# Nanobody variants against the repressor YtrA

The target is YtrA, a helix-turn-helix transcriptional repressor from Coriobacteriia. The sequence used may cover only one domain of the protein.

Target sequence: MPWDFADGLPIWRQIAVRIKSDVAGGRLVPGEKIASVRDLAVQAGVNPNTMQRALAQLEQEGILRTERTSGRYVTEDAAVLEVLRGQLASGIIADLYCKLRAIGMDDDQIVAAVAAWKDEG

Starting nanobody (VHH): QLQLVESGGGLVQAGGSLRLSCTASGSVAFMGWFRQGPGKEREFVAYIDWDNGIKYYADSVKGRFTISRDNAKNTLYLQMNSLKSEDTAVYYCAAVISPDSVRLVWGKGTRVTVSS

A model of the two together, with the target as the first chain:
């Protein structure tokens, strides 16, 4: 099943965010070999050039590393992985505050609402 | 080139407190603290998103350590309270220059020794 993409944001950027989330969440583990550009492009339902751009960006950021004859691997640098988790979490929290403030909540109300939240699943 | 200068390390008795500082020579997106204890791998302690101020702590220090910043001085702080012998380590300041990258710049480290 192809990946879902939102309108208004570049597809390659959404691919990069998805892969970052998989790495931070552990679906892709440190040191794991990732699928080829072609296979990932088929899975995502995107042009291989779009997938290559996303993967190249992740390499430039240090999240993926290339071994010339073997392929691409998730970084094993624990410090990089911890920073990645924090960057993703920071973005989610900022978005949450933005949306809740838009419906009139102040910061004390937001903190209380989050603290009271119970996930029954 | 971004440079990070730590200070504030020293010898302290268990239960005591120390405050570490780290000054960055340029713009940062995230700054934080990592530590490496004797015979251990470097591990995460805490960091802060420089733009929105959101803070993250390792479970082992949560409730005892407080990370903070002074934007005017471009300085990161780590207030360490209720220190334990397990907190003995070299503490490294680390920063990321751009929100689009996770490549870290490291300080030289400052040593914290907690005596029992």
């Amino acid at each position: 099943m192809p990946w879902d993409f939102a309108d208004g944001l570049p597809i390659w950027r959404q691919i990069a965010v998805r892969i970052k989330s998989d790495v931070a969440g552990g679906r892709l583990v440190p040191g794991e070999k990732i699928a080829s550009v072609r296979d990932l492009a088929v899975q995502a339902g995107v042009n291989p050039n779009t997938m290559q751009r996303a993967l190249a960006q992740l390499e430039q950021e240090g999240i993926l590393r290339t071994e010339r004859t073997s392929g691409r691997y998730v970084t094993e640098d624990a410090a990089v992985l911890e920073v990645l988790r924090g960057q993703l979490a920071s973005g989610i929290i900022a978005d949450l505050y933005c949306k809740l403030r838009a419906i009139g909540m102040d910061d004390d109300q937001i903190v209380a609402a989050v603290a009271a939240w119970k996930d029954e699943g | 080139q971004l440079q990070l200068v730590e200070s504030g390390g020293g010898l302290v008795q268990a239960g005591g407190s120390l405050r570490l500082s780290c000054t960055a020579s340029g713009s940062v997106a995230f700054m934080g603290w990592f530590r490496q204890g004797p015979g251990k791998e470097r591990e995460f302690v805490a960091y802060i998103d420089w733009d929105n101020g959101i803070k993250y702590y390792a479970d082992s220090v949560k409730g005892r350590f407080t990370i903070s910043r002074d934007n005017a001085k471009n300085t990161l702080y780590l207030q360490m309270n209720s220190l334990k012998s397990e907190d003995t380590a070299v503490y490294y300041c680390a920063a990321v220059i751009s929100p689009d990258s996770v490549r870290l710049v490291w300080g030289k480290g400052t040593r914290v020794t907690v005596s029992s």

The site runs along one face of a target helix, from A79 to A94, and takes in a neighboring patch where another helix ends in a loop, around target Q60 to I63. All effects on binding described here are computed from predicted structures, with nothing measured in a laboratory.

Numbering is sequential along each chain and follows no antibody scheme. Target residues are labelled as such, and all others belong to the nanobody. Each design is made from, and compared with, the current lead, which is initially the starting nanobody.

## The loops around target Q87 and V83

D100Y replaces an aspartate in CDR3, the third binding loop, that only grazes target Q57 and E61. The modelled interface deteriorates sharply. The variant cannot be placed reliably on the target, and the faint original contacts do not explain so large a loss. Aspartate after a proline often supports a turn, so D100 may matter for the shape of the loop.

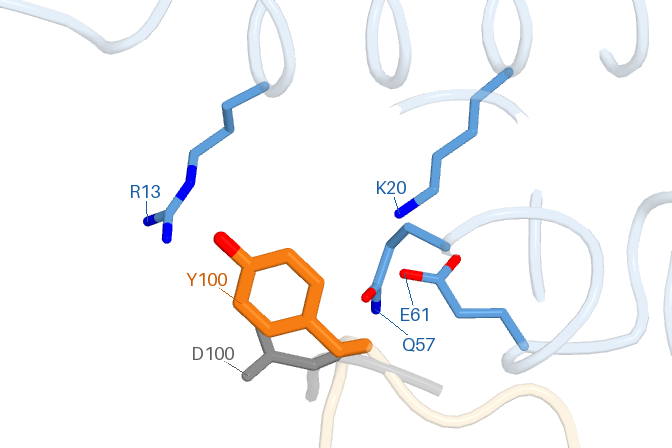
D100Y is laid onto the lead's pose near target R13, K20, Q57 and E61, with the old side chain gray, the new one orange and target residues blue. Dashes in these pictures mark polar contacts in a single prediction; the text goes by what most predictions agree on, which may be fewer bonds.

F30L changes the CDR1 phenylalanine that rests against target Q87. With leucine there, the modelled interface deteriorates, and the predicted arrangement is too uncertain to assign new contacts. Leucine is still hydrophobic, which suggests that the size or flat face of the ring is what counts.

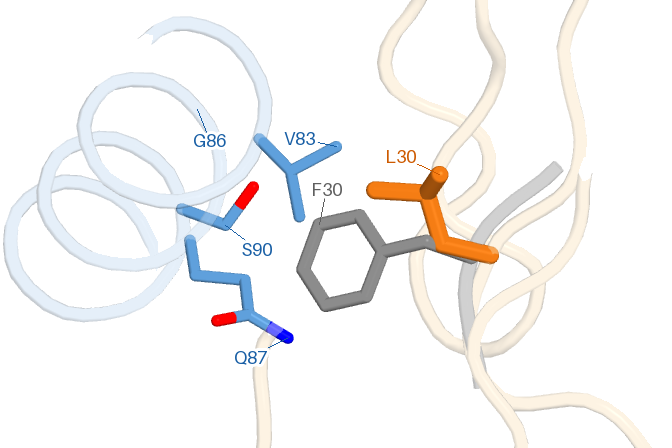
F30L is shown with target V83, G86, Q87 and S90.

In CDR3, S101K replaces a serine whose backbone forms a hydrogen bond with target Q87. A large deterioration of the modelled interface follows, leaving no dependable binding geometry. Lysine could in principle make the same backbone bond, so its long, charged side chain may instead crowd the site or disturb the loop.

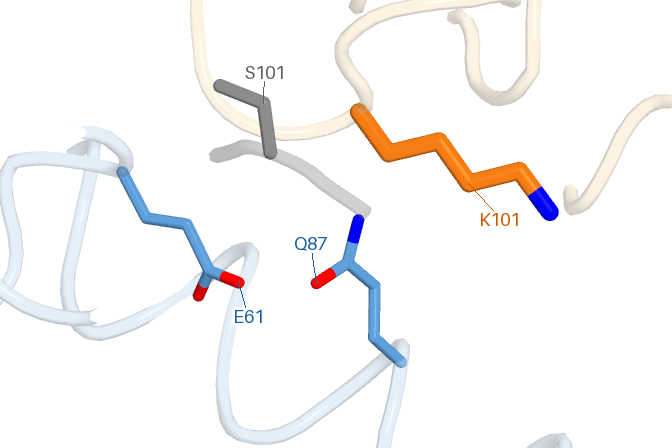
S101K is overlaid on the lead's pose beside target E61 and Q87.

Y47R acts at the start of CDR2, where tyrosine lies against target V83 and G86 and hydrogen-bonds to the backbone of target E82, V83, G86 and Q87. The modelled interface deteriorates, and the prediction does not settle on a placement. Although target E82 offers an opposite charge nearby, a long cationic side chain probably suits the nonpolar surface around target V83 poorly.

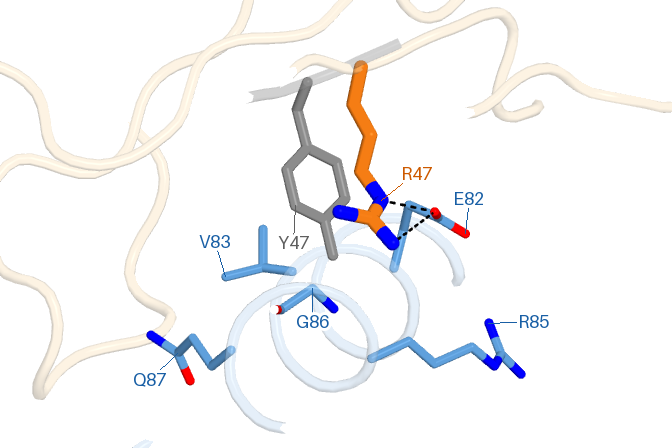
Y47R appears with target E82, V83, R85, G86 and Q87.

F30R+Y47R+S101T alters the ring on target Q87, the tyrosine over target V83 and G86, and the serine whose backbone bonds to target Q87. Together they make the modelled interface deteriorate severely, with no trustworthy contacts to inspect. Burying two arginines is plausibly costly, but the loss cannot be divided among the mutations.

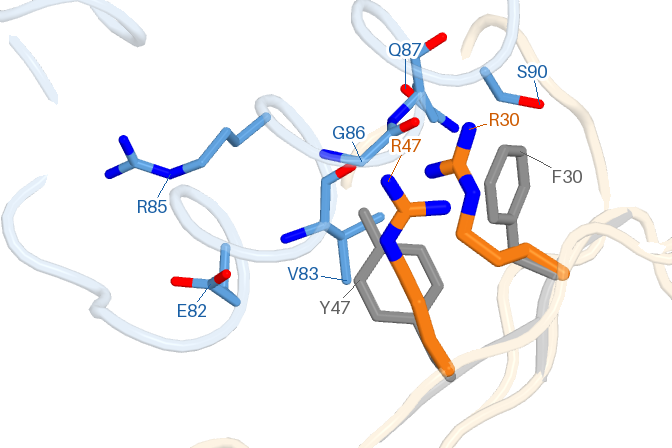
Y47R and F30R are laid onto the lead's pose by target E82, V83, R85, G86, Q87 and S90.

L104F enlarges a CDR3 leucine that sits on target A79 and V83. The modelled interface deteriorates greatly, and the position of the nanobody becomes uncertain. A rigid aromatic ring may not fit where leucine does. The starting nanobody remains the current lead.

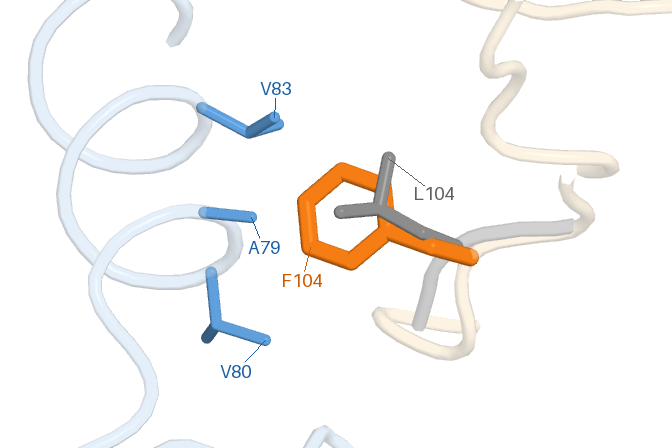
L104F is superimposed on the lead's pose with target A79, V80 and V83.

## CDR2 along the target helix

N52L replaces a CDR2 asparagine that hydrogen-bonds to target S90. The modelled interface improves, and this design becomes the current lead. L52 gives up the bond and leans against target S90 instead. An exposed hydrogen bond competes with water and often contributes little, so close packing may be worth more here.

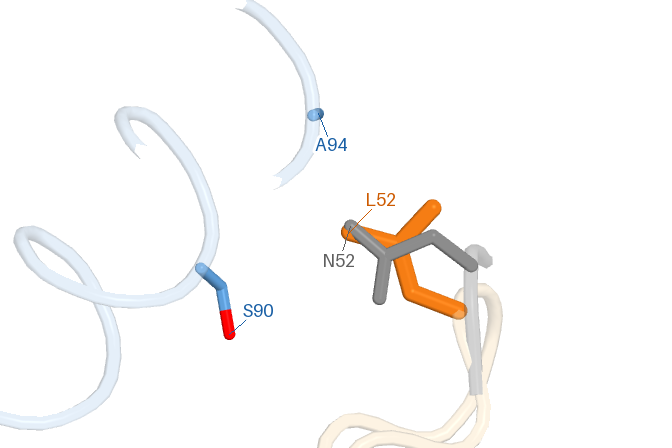
N52L is shown beside target S90 and A94.

Y47N shortens the tyrosine, which in this lead covers target E82, V83 and G86 and bonds to the backbone of target E82 and G86. The result is an improved modelled interface, and the mutation is carried forward with L52. N47 only brushes target E82 and V83, while F30 gains contact with target V83 and V102 loses it. The lost tyrosine contacts do not explain a gain. One reading, consistent with the arginine result, is that a smaller residue at 47 lets its neighbors settle against the helix.

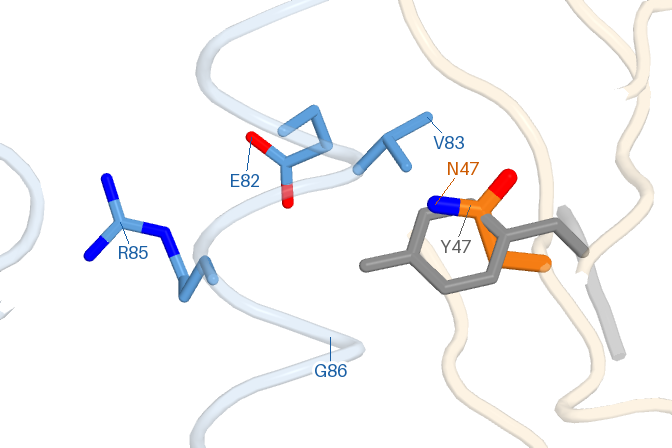
Y47N is drawn with target E82, V83, R85 and G86.

L52T puts threonine in place of the leucine resting on target S90. The modelled interface deteriorates markedly, so leucine stays. T52 hardly reaches target S90, and Y56 loses both its packing on target G86 and its bonds to the backbone of target G86 and S90, although V102 regains target V83. Threonine is short and branches next to the backbone, which may cost reach and also shift CDR2.

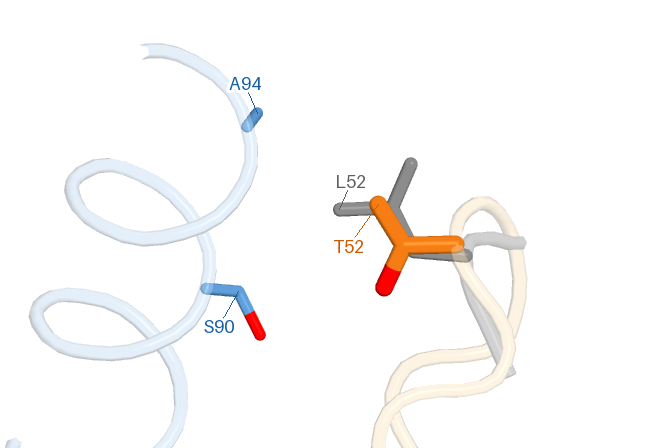
L52T appears next to target S90 and A94.

N47L+L52Q+Y56F spans the CDR2 region. In the current lead, N47 skims target E82 and V83, and L52 rests on target S90. Y56 lies over target G86 and A89, with hydrogen bonds to target S90 and to the backbone of target G86 and S90. The modelled interface improves, and all three mutations pass into the current lead.

L47 now packs against target V83, Q52 reaches target A94, and F56 covers target G86, A89 and S90. F30 trades target V83 and G86 for target S90, and V102 returns to target V83. Nonpolar side chains at 47 and 56 plausibly suit this face of small and hydrophobic residues, though no single mutation can be given the credit.

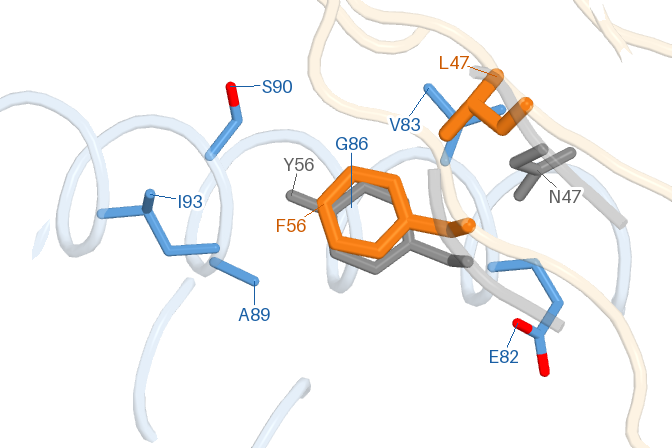
Y56F and N47L are shown with target E82, V83, G86, A89, S90 and I93.

Q52L restores leucine where glutamine contacts target A94. The modelled interface is essentially unchanged, and the current lead keeps Q52. L52 makes only glancing contact with target S90 and A94. Elsewhere, F30 picks up target G86, V96 meets target V83, and V102 forms a backbone-to-backbone bond with target E61, while R103 stops packing on that glutamate. The tie suggests that the preceding gain comes from N47L, Y56F or both.

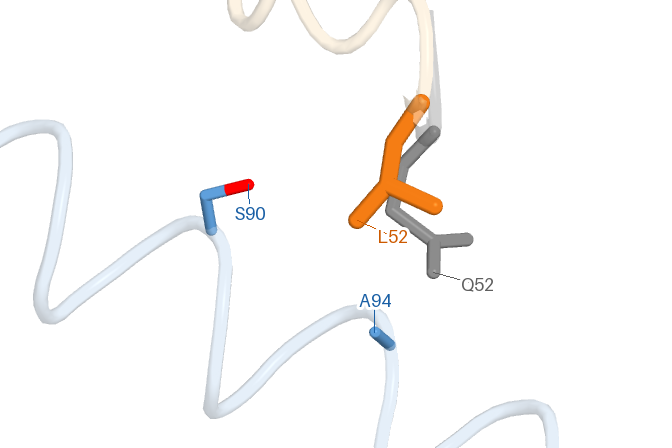
Q52L is drawn beside target S90 and A94.

## CDR3 at target A79 to V83

L104F is now made in a lead whose leucine touches target A79, V80 and V83. The modelled interface deteriorates steeply. F104 keeps target A79 and V83 but loses target V80. A large loss in two different backgrounds points to a need for leucine's shape, which extra hydrophobic bulk does not replace.

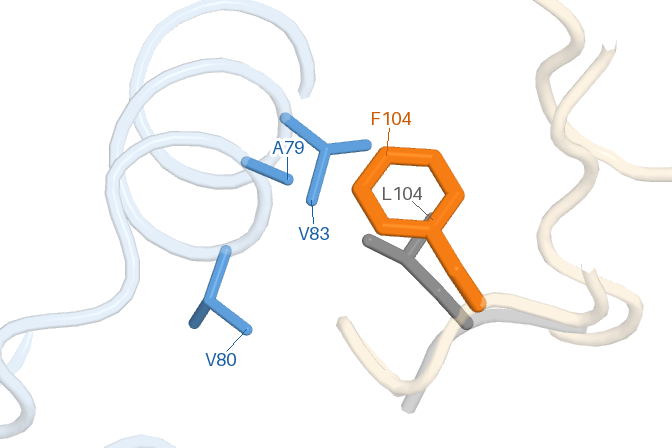
L104F is shown against target A79, V80 and V83.

## The CDR2 turn at target S90

D49P removes an aspartate that both hydrogen-bonds to target S90 and packs against it. This brings a major deterioration of the modelled interface. P49 scarcely meets target S90, I54 and F56 lose their contact with it too, and R103 comes off target E61. Proline cannot supply the side-chain bond, and its constrained backbone may also distort the turn.

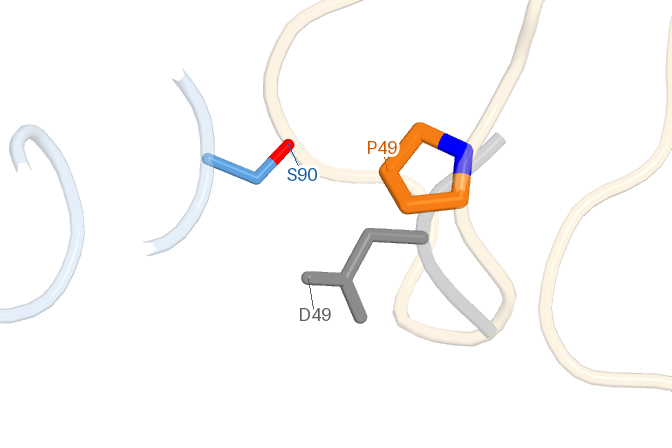
D49P appears with target S90.

I54F swaps an isoleucine lying on target S90 and I93 for an aromatic ring. The modelled interface holds about level, so I54 is retained. F54 keeps both contacts and extends to target A94. V102 gains packing on target G62 and a backbone bond with target E61, while R103 loses its packing on target E61. The position seems to tolerate a larger hydrophobic residue without benefiting from it.

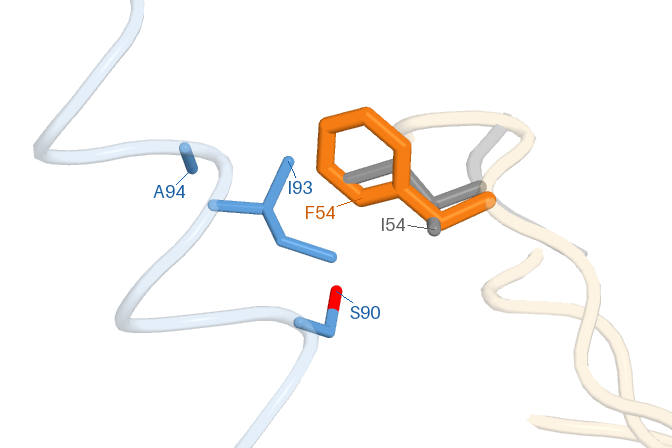
I54F is drawn with target S90, I93 and A94.

D49Y places tyrosine where aspartate bonds to and rests on target S90. Here the modelled interface deteriorates heavily. Y49 still touches target S90 but makes no hydrogen bond, and F56 loses contact with that serine. Proline and tyrosine are very different replacements with a similar result, which suggests that the compact, hydrogen-bonding aspartate helps seat this part of CDR2.

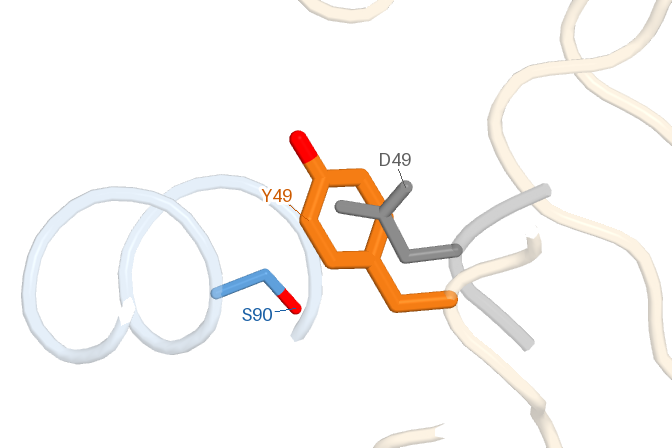
D49Y is shown next to target S90.

## The hydrophobic patch around target V83 and its flanks

L47Y+D49N+V102A changes the leucine on target V83, the aspartate bonded to target S90, and a CDR3 valine nestled among target I63, V80, V83 and L84. The modelled interface deteriorates by a wide margin.

Y47 again covers target E82, V83 and G86 and bonds to the helix backbone. N49 touches target S90 without a hydrogen bond, and F56 loses that serine. A102 bonds to the backbone of target E61 but gives up all of valine's packing, with smaller shifts at F30 and R103. Uncovering the hydrophobic patch is a likely cost, but so are the lost bond at 49 and the renewed bulk at 47, and this design does not separate them.

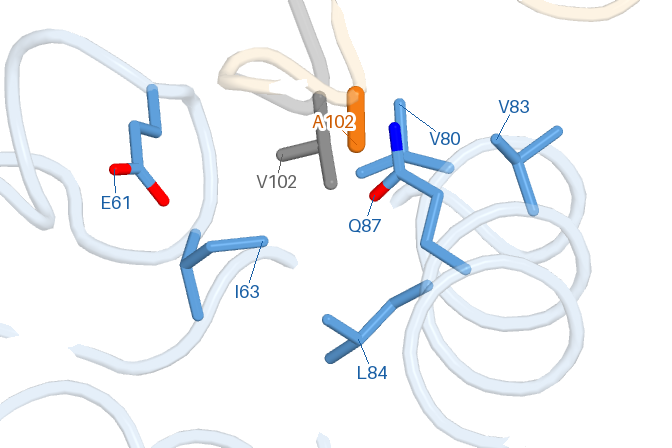
V102A is shown among target E61, I63, V80, V83, L84 and Q87.

F30W+V102N+L104M replaces the ring on target Q87 and S90, the valine in the hydrophobic patch, and the leucine on target A79, V80 and V83. The combination leaves the modelled interface strongly deteriorated, and the current lead stands.

W30 keeps the ring's contacts and adds target G86. N102 bonds to the backbone of target E61 but packs only on target V80, which M104 no longer reaches. S101 loses its bond to target Q87, and R103 lets go of target Q60 and E61. A polar residue on the nonpolar patch may displace CDR3, although the other two mutations could contribute.

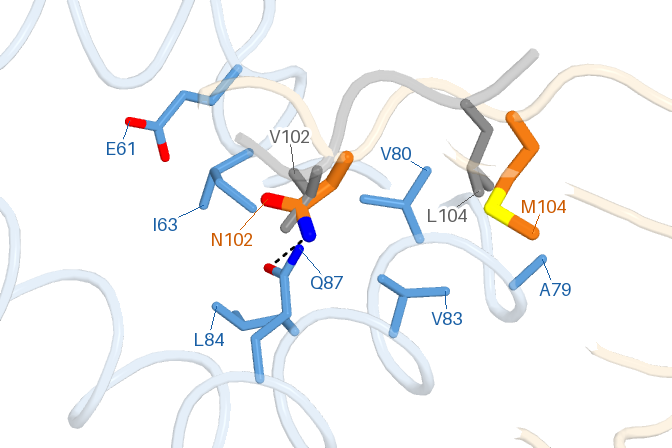
V102N and L104M are drawn with target E61, I63, A79, V80, V83, L84 and Q87.

## The interface as a whole

The best design is the one produced by N47L+L52Q+Y56F, which differs from the starting nanobody by Y47L+N52Q+Y56F. Its modelled interface is greatly improved over the start, though it is predicted with only moderate confidence.

Best design: QLQLVESGGGLVQAGGSLRLSCTASGSVAFMGWFRQGPGKEREFVALIDWDQGIKFYADSVKGRFTISRDNAKNTLYLQMNSLKSEDTAVYYCAAVISPDSVRLVWGKGTRVTVSS

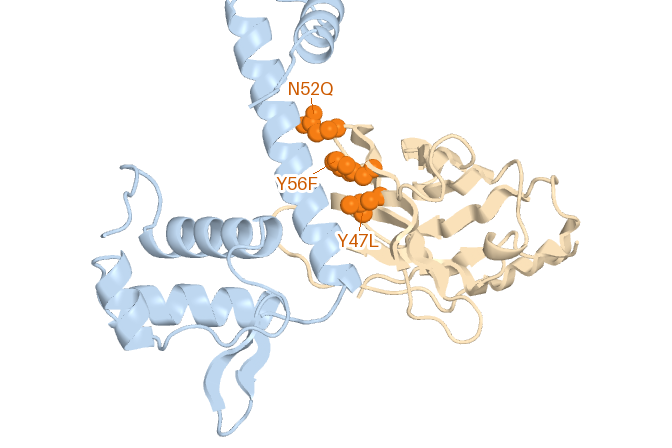
The whole complex is shown with the target pale blue, the nanobody pale orange and the side chains that differ from the start as orange spheres.

The predictions favor a binder that lays well-fitted nonpolar side chains along the target helix and secures them with select hydrogen bonds. In CDR3, V102 covers target I63, V80, V83 and L84, and L104 sits beside it on target A79, V80 and V83. Leucine is clearly preferred to phenylalanine at 104, whereas the case for valine at 102 rests on its contacts and on combined mutations. The backbones of P99 and S101 bond to target Q87, and R103 bonds to the backbone of target Q60. F34 and W106 on target A79, and F44 on target E82, complete this end but are never varied.

Further along the helix, the predictions favor phenylalanine at 30 and aspartate at 49 for its bond to target S90. Position 47 does better with something smaller than tyrosine, and the best pairing seen is L47 with F56. Glutamine and leucine serve about equally at 52, as do isoleucine and phenylalanine at 54.

The changes to avoid, on the same predictions, are leucine at 30, arginine at 47, proline or tyrosine at 49, threonine at 52, tyrosine at 100, lysine at 101 and phenylalanine at 104. Shrinking V102 or making it polar is probably unfavorable as well.